Side-chain replacements in a nanobody against a Streptomyces DUF4760 protein

The target is a DUF4760 domain-containing protein from Streptomyces.

Target sequence: MKRDIRRVSLFYDDVGKLVAHGVVEESLIIGSYGLNIVNMWDVLAPYIYKERILTTKAMLYFEDLAARAKARPMESVHAH

Starting nanobody, numbered sequentially along the chain: EVQLVESGGGLVQAGGSLRLSCVASGITIKDNLVAWYRQPPGNERDWVATIFEDNIYYADSVKGRFTVSRDNAKNTLYLQMNSLEPEDTATYYCWDLTNQIWGQGTLVTVSS

Computed backbone of the complex, before any changes:
Amino acid sequence: MKRDIRRVSLFYDDVGKLVAHGVVEESLIIGSYGLNIVNMWDVLAPYIYKERILTTKAMLYFEDLAARAKARPMESVHAH
Amino acid sequence: EVQLVESGGGLVQAGGSLRLSCVASGITIKDNLVAWYRQPPGNERDWVATIFEDNIYYADSVKGRFTVSRDNAKNTLYLQMNSLEPEDTATYYCWDLTNQIWGQGTLVTVSS
């Protein structure tokens, strides 16, 4: 099970990297998957925070992606 | 082949208690990360609680009122809900990380 937590968290962290660096459109990612991103962060965050006791800054882009998804309705998404 | 079936929902007065069950097949609850979510009428699903191994985490809105437990022999996850409030009215779902599937849900209605 720890393997599944790591695998899923890394997937979302990779998506978060692409969004944060402008490789993919934030509004497309959030518009299509925003609820799934928020739900996944909510369930995994306690375990990620526990990991950060040992490995500082784990999954920072996943956290950033979840924050973007929680922030605004679609019309206010930061898509310039 | 993986199924999660919630039950135990119903109508309860504010201040009351209910115990929800999630019976799993195709996965072993004790070996998986399993969670409770709820969807209030007309709203998005909100995370409620998670259990994995000996670690249980709760959303702030339910801490101290809700308790998660499991029965490994019955492959069943429980949600004990105490001090229920009208804001707890929702369809409650269980969910597993490995398959990322939802049960069909059980409706809890808390009347004032």

All structures and changes in binding described here come from computation, not from experiment.

The first trial takes the starting nanobody as the reference, meaning the best design so far, and changes Leu33 to Met and Ala35 to Tyr in CDR1, and Phe52 to Met in CDR2. Leu33 and Phe52 lie against the target's Met1, Ile5 and Tyr47. Phe52 also meets target Lys2 and forms a backbone hydrogen bond with Tyr47, while Ala35 grazes target Val43. Predicted affinity is much lower, and no reliable pose emerges. Tyrosine may be too large for the space at 35, though the three effects cannot be separated.

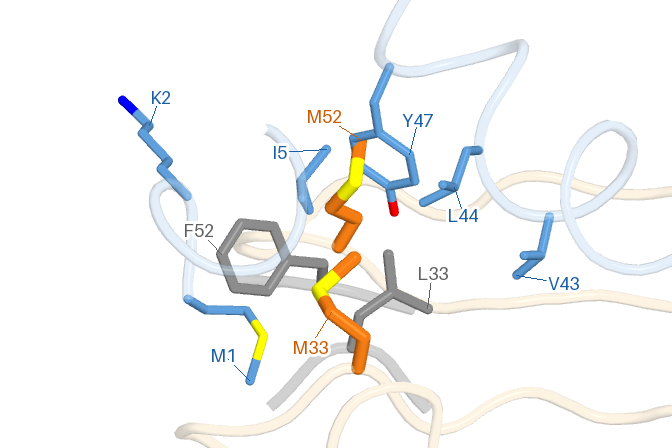
Phe52 to Met and Leu33 to Met, overlaid on the reference pose near target Met1, Ile5 and Tyr47, with old side chains gray, new ones orange and target residues blue. Dashes in these pictures mark polar contacts in a single prediction; the text follows the consensus of the predictions, so the two can differ.

Trial 2 changes the binder's Asn32 to Gln and Ile51 to Leu. Asn32, in CDR1, touches target Met1, and Ile51, in CDR2, only brushes target Tyr47. The variant is expected to be a much weaker binder. Its placement is uncertain, and the old contacts do not explain why such conservative replacements cost so much.

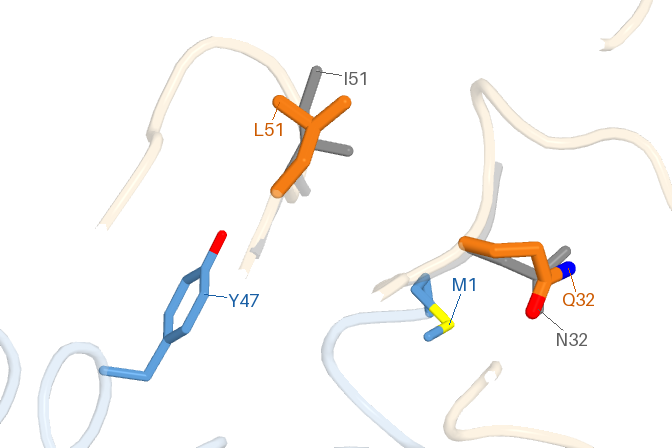
Asn32 to Gln and Ile51 to Leu, with target Met1 and Tyr47.

Trial 3 combines Ile51 to Leu with Tyr57 to Gln in CDR2 and Leu97 to Met in CDR3. Tyr57 rests on target Pro46 and Tyr47, and Leu97 sits among target Asp4, Ile5, Val8, Met40 and Leu44. Predicted affinity is far lower, with no dependable model of the complex. Losing the ring over Pro46 and Tyr47 is one plausible cause.

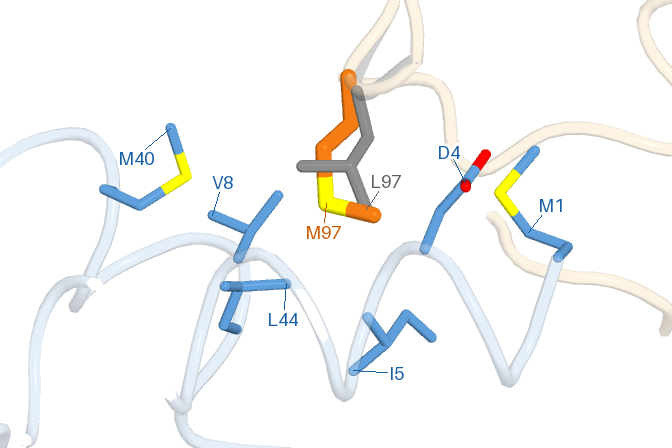
Leu97 to Met, overlaid on the reference pose near target Ile5, Val8, Met40 and Leu44.

Trial 4 changes Asp31 to Ser, Phe52 to Tyr and Tyr57 to Ile. Asp31, in CDR1, hardly reaches target Met1, while both old rings contact target Tyr47. A much weaker binder is expected. No pose can be trusted, but isoleucine may be a poor substitute for a flat ring at 57.

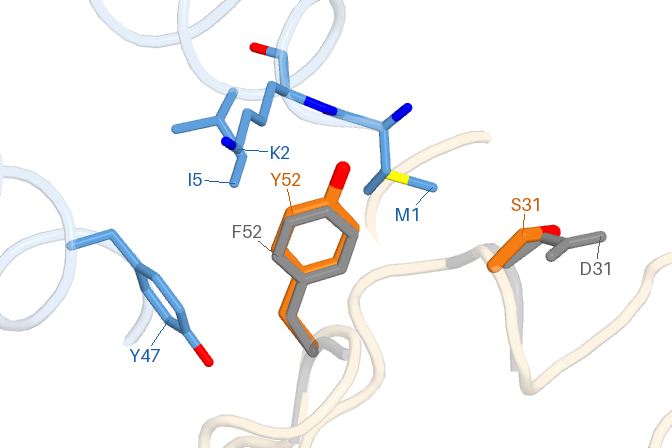
Phe52 to Tyr and Asp31 to Ser, overlaid on the reference pose near target Met1, Lys2, Ile5 and Tyr47.

Trial 5 changes Asn32 to Ser, Phe52 to Tyr and Tyr57 to Phe. The first two residues share target Met1, and the latter two share target Tyr47. Predicted affinity is lower. Both rings are preserved, and without a clear pose the cause stays open.

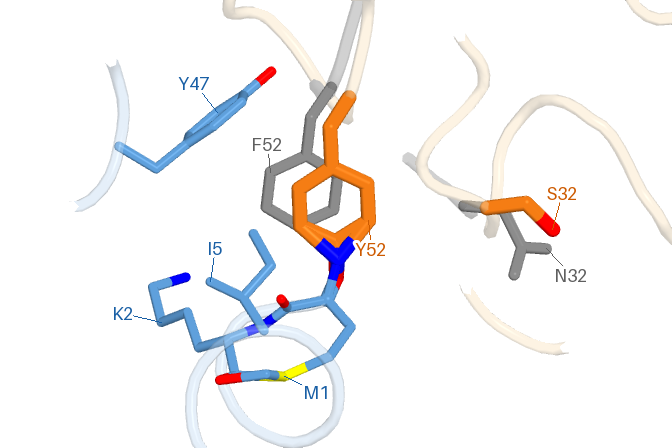
Phe52 to Tyr and Asn32 to Ser, with target Met1, Lys2, Ile5 and Tyr47.

Trial 6 exchanges two binder side chains that both touch target Ile5: Phe52 to Leu and Leu97 to Phe. This design is expected to be a far weaker binder, and it finds no convincing position. Overall composition is unchanged, which suggests that the shape at each site matters more than total hydrophobicity.

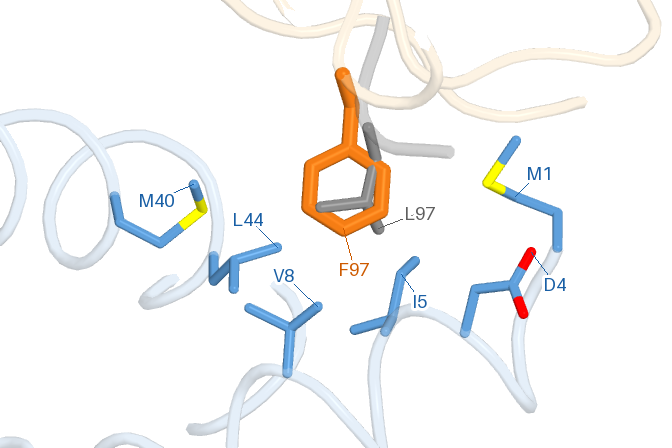
Leu97 to Phe, with target Ile5, Val8, Met40 and Leu44.

Trial 7 changes Leu33 to Phe and Phe52 to His, both beside target Ile5 and Tyr47, and Thr98 to Asn in CDR3, where the threonine hydrogen bonds to target Asp4. Predicted affinity is much lower. The new contacts are unresolved, so crowding at 33 or loss of that bond are only possibilities.

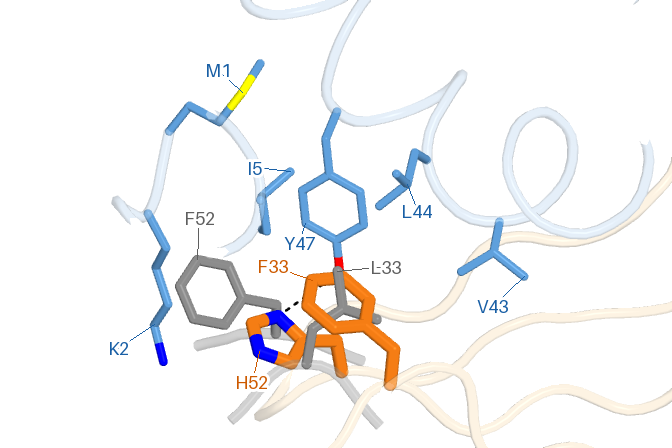
Phe52 to His and Leu33 to Phe, with target Met1, Ile5, Val43 and Tyr47.

Trial 8 stays within CDR2, with Thr50 to Trp, Ile51 to Leu and Phe52 to Met. All three old residues border target Tyr47, and Thr50 also meets target Val43. The expected result is a much weaker binder, without a well-defined pose. The bulky indole may not fit where threonine does.

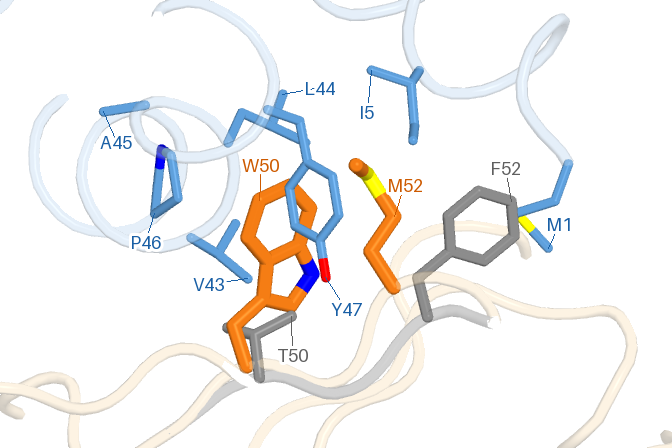
Phe52 to Met and Thr50 to Trp, overlaid on the reference pose near target Ile5, Val43, Pro46 and Tyr47.

Trial 9 changes Phe52 to Glu and Tyr57 to Phe. The old ring at 52 contacts target Met1, Lys2, Ile5 and Tyr47, and the one at 57 covers target Pro46 and Tyr47. Predicted affinity is higher, and the variant becomes the reference, carrying both replacements forward. Phe57 keeps the same partners, so the hydroxyl appears dispensable. Glu52 retains only Ile5 and Tyr47, and the backbone hydrogen bonds linking binder positions 52 and 55 to Tyr47 disappear. An acid could suit the neighborhood of Lys2, but no salt bridge appears, and the contacts do not account for the gain.

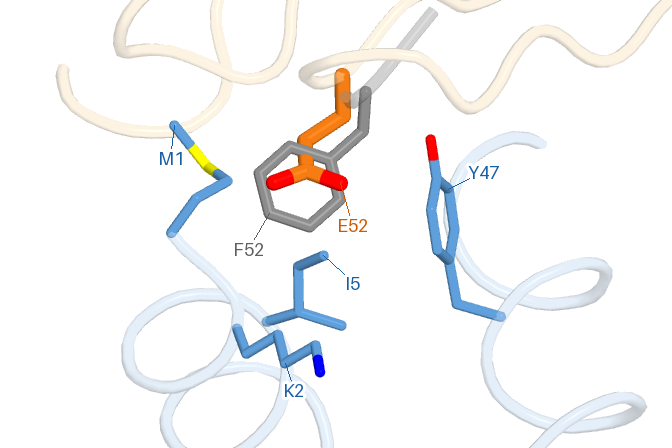
Phe52 to Glu, with target Met1, Lys2, Ile5 and Tyr47.

Trial 10 changes Leu33 to Ile, Leu97 to Phe and Thr98 to Phe. In the new reference, Leu33 touches target Ile5 and Tyr47, Leu97 occupies the largely hydrophobic patch around target Val8 and Met40, and Thr98 just reaches target Asp4. Predicted affinity is far lower, and the binding geometry is uncertain. Two adjacent rings may overfill the space next to CDR3.

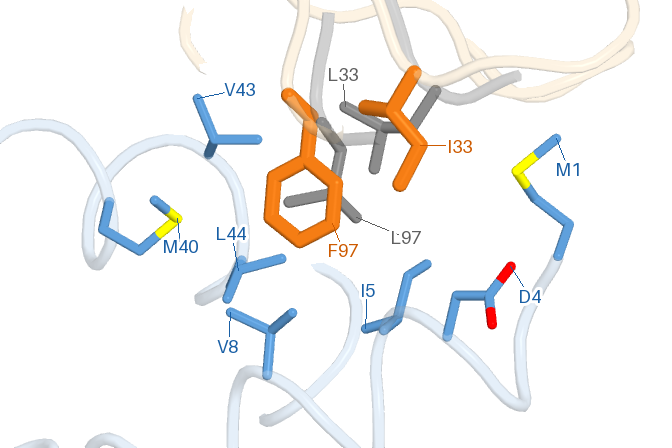
Leu97 to Phe and Leu33 to Ile, with target Ile5, Val8, Met40 and Val43.

Trial 11 alters CDR3 alone: Leu97 to Phe, Thr98 to Tyr and Gln100 to Asn. Leu97 and Gln100 both lean on target Met40, with Thr98 near target Asp4. The variant is expected to be a weaker binder. Phe97 keeps the leucine's hydrophobic partners and Tyr98 lies against Asp4, but Asn100 has no stable contact. Binder Glu52 gains a salt bridge to target Lys2 and a hydrogen bond to Tyr47, while binder Asn55 loses its hydrogen bond to target Lys50. The gains apparently fail to offset that loss, the shorter reach at 100 or the added bulk.

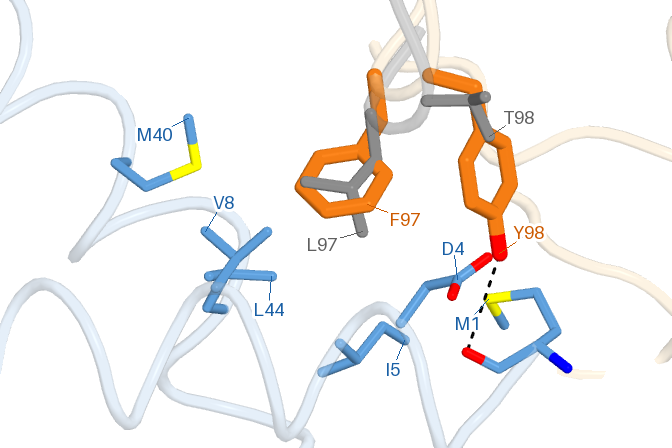
Leu97 to Phe and Thr98 to Tyr, with target Asp4, Ile5, Val8 and Met40.

Trial 12 changes Thr50 to Leu, Phe57 to Met and Thr98 to Arg. Between them, Thr50 and Phe57 cover Val43, Pro46 and Tyr47 on a helical part of the target, while Thr98 skims target Asp4. Predicted affinity is much lower. No credible pose is available, but the result fits the earlier losses involving a larger residue at 50 or no ring at 57.

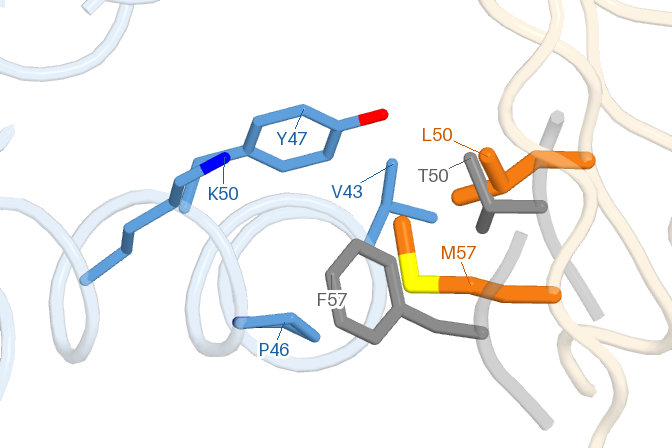
Phe57 to Met and Thr50 to Leu, with target Val43, Pro46, Tyr47 and Lys50.

Trial 13 changes Leu33 to Ile, Ile51 to Leu and Leu97 to Phe. Both old leucines contact target Ile5, and Ile51 lies at the edge of target Tyr47. A far weaker binder is expected, and its contacts cannot be assigned. Every variant with Phe97 has fared worse, hinting at excess bulk, though that replacement has always had company.

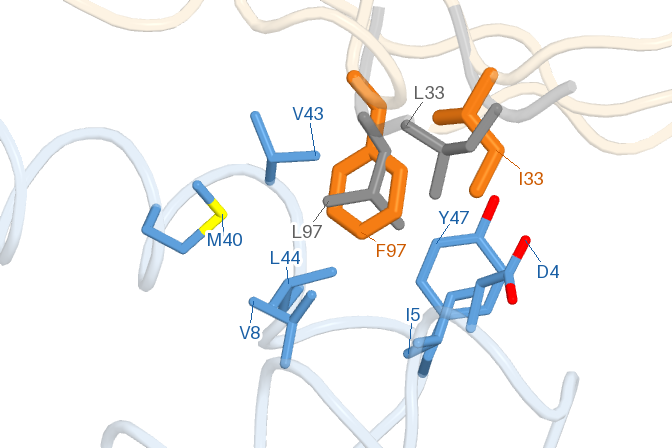
Leu97 to Phe and Leu33 to Ile, with target Ile5, Met40, Leu44 and Tyr47.

Trial 14 changes Glu52 to Tyr and Asn55 to Asp in CDR2, and Leu97 to Ala. Glu52 touches target Ile5 and Tyr47, Asn55 hydrogen bonds to target Lys50, and Leu97 contacts target Asp4, Ile5, Val8, Met40 and Leu44. Predicted affinity is higher, and all three replacements pass into the reference.

The nanobody shifts on the target. Tyr52 lies against target Lys2 and Ile5 and hydrogen bonds to Asp4. Asp55 forms a salt bridge with Lys2 and both touches and hydrogen bonds to target Tyr47, while Ala97 only grazes target Met40 and Val43. Framework Tyr37 gains a hydrogen bond to target Asp42, and binder Leu33 trades target Ile5 for Val43. Framework Glu44 and Trp47 let go of target Leu35 and Val43, respectively. The small alanine may permit a pose that favors the new polar bonds, but no replacement can be credited alone. Tyr52 also appears in the weaker predicted binders of trials 4 and 5, so its value may depend on its neighbors.

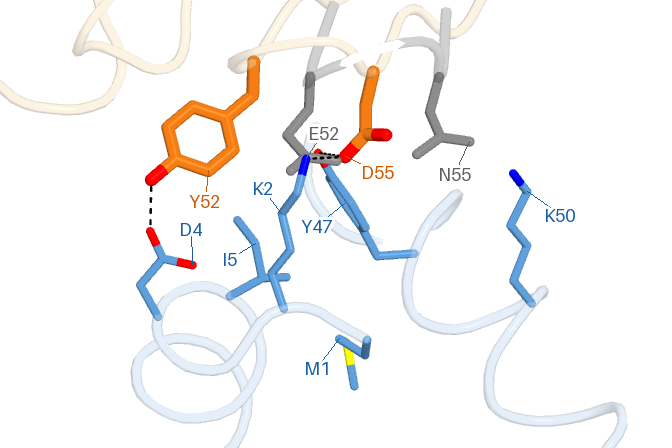
Glu52 to Tyr and Asn55 to Asp, with target Lys2, Asp4, Ile5, Tyr47 and Lys50.

Trial 15 changes Tyr52 to Asn, at the contact with target Lys2, Asp4 and Ile5, and Ala97 to Ser, near target Met40 and Val43. The design is expected to be a much weaker binder. Ser97 settles against Met40, but Asn52 scarcely reaches target Ile5 and Tyr47, and binder Asp55 loses its hydrogen bond to Tyr47. Asparagine is probably too short to supply the tyrosine's packing and its bond to Asp4.

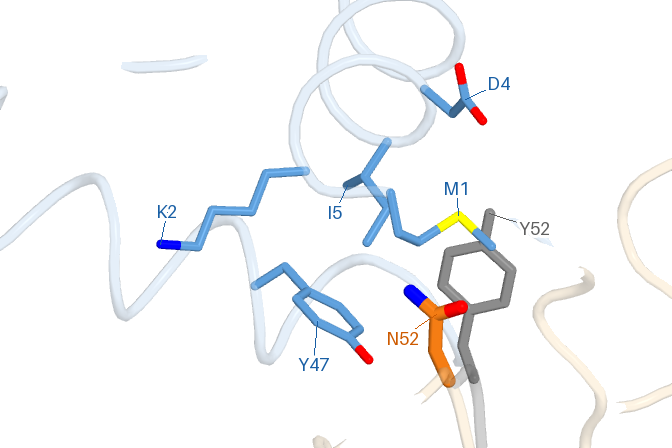
Tyr52 to Asn, with target Lys2, Asp4, Ile5 and Tyr47.

Trial 16 combines Tyr52 to Asn with Ala35 to Thr and Gln100 to Lys. Ala35 lightly touches target Val43, and in this reference Gln100 rests on and hydrogen bonds to target Asn36. Predicted affinity is far lower, with no reliable pose. Asn52, shared with trial 15, is a likely contributor, though the other replacements may also hurt.

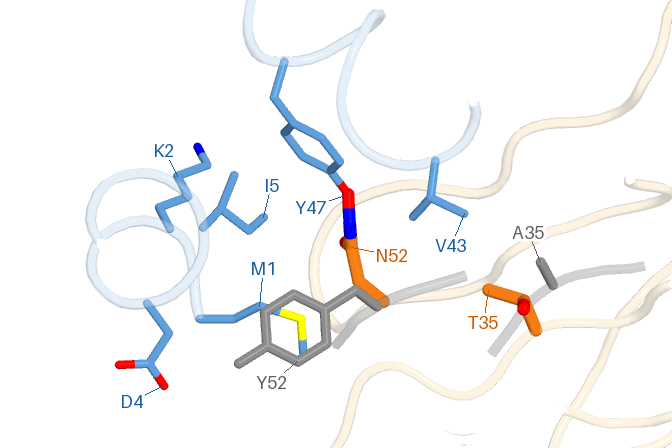
Tyr52 to Asn and Ala35 to Thr, with target Lys2, Asp4, Ile5 and Val43.

Trial 17 changes Glu53 to Asp, Asp54 to Trp and Gln100 to Asn. Both CDR2 acids form salt bridges with target Lys2, and Gln100 bonds to target Asn36. A much weaker binder is expected. Asp53 keeps its bridge, but Trp54 makes no lasting contact, Asn100 only brushes Asn36, and binder Asp55 again loses its hydrogen bond to target Tyr47. The missing charge and the shorter amide are the likeliest causes.

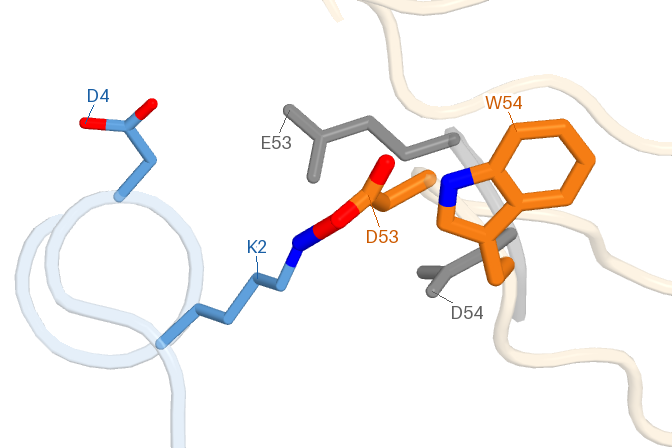
Glu53 to Asp and Asp54 to Trp, with target Lys2 and Asp4.

The best design overall comes from trial 14 and differs from the start by Phe52 to Tyr, Asn55 to Asp, Tyr57 to Phe and Leu97 to Ala. Its predicted affinity is much higher than the starting nanobody's, and its interface is modelled with moderate confidence.

Final sequence: EVQLVESGGGLVQAGGSLRLSCVASGITIKDNLVAWYRQPPGNERDWVATIYEDDIFYADSVKGRFTVSRDNAKNTLYLQMNSLEPEDTATYYCWDATNQIWGQGTLVTVSS

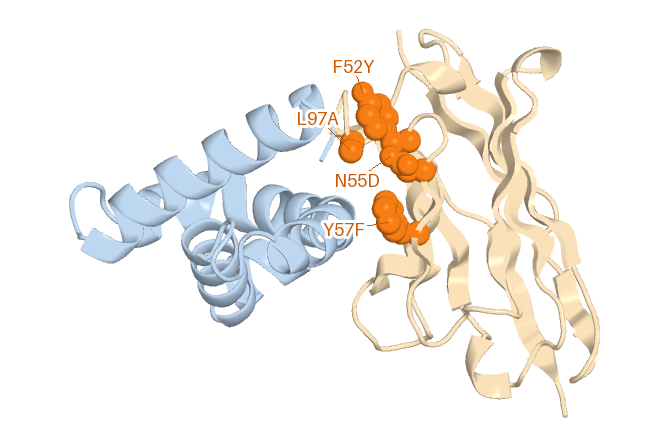
The whole final complex, with the target pale blue, the binder pale orange and side chains that differ from the start as orange spheres.

The predictions favor a binder with acids at 53, 54 and 55 around target Lys2, alongside a tyrosine at 52 that reaches target Asp4 and Ile5. They favor an aromatic ring at 57 over target Pro46, Tyr47 and Lys50, and a glutamine at 100 long enough to bond to target Asn36. The binder's unchanged Leu33, Tyr37, Trp47 and Trp95 complete the interface along the target's helical surface from Asn39 to Pro46, and in this arrangement a small alanine serves at 97.

They disfavor larger residues at binder positions 35 and 50, phenylalanine at 97, asparagine at 52 or 100, leucine at 51, and loss of Leu33, the charge at 54 or the ring at 57. Because every trial combines replacements, each of these preferences remains an inference.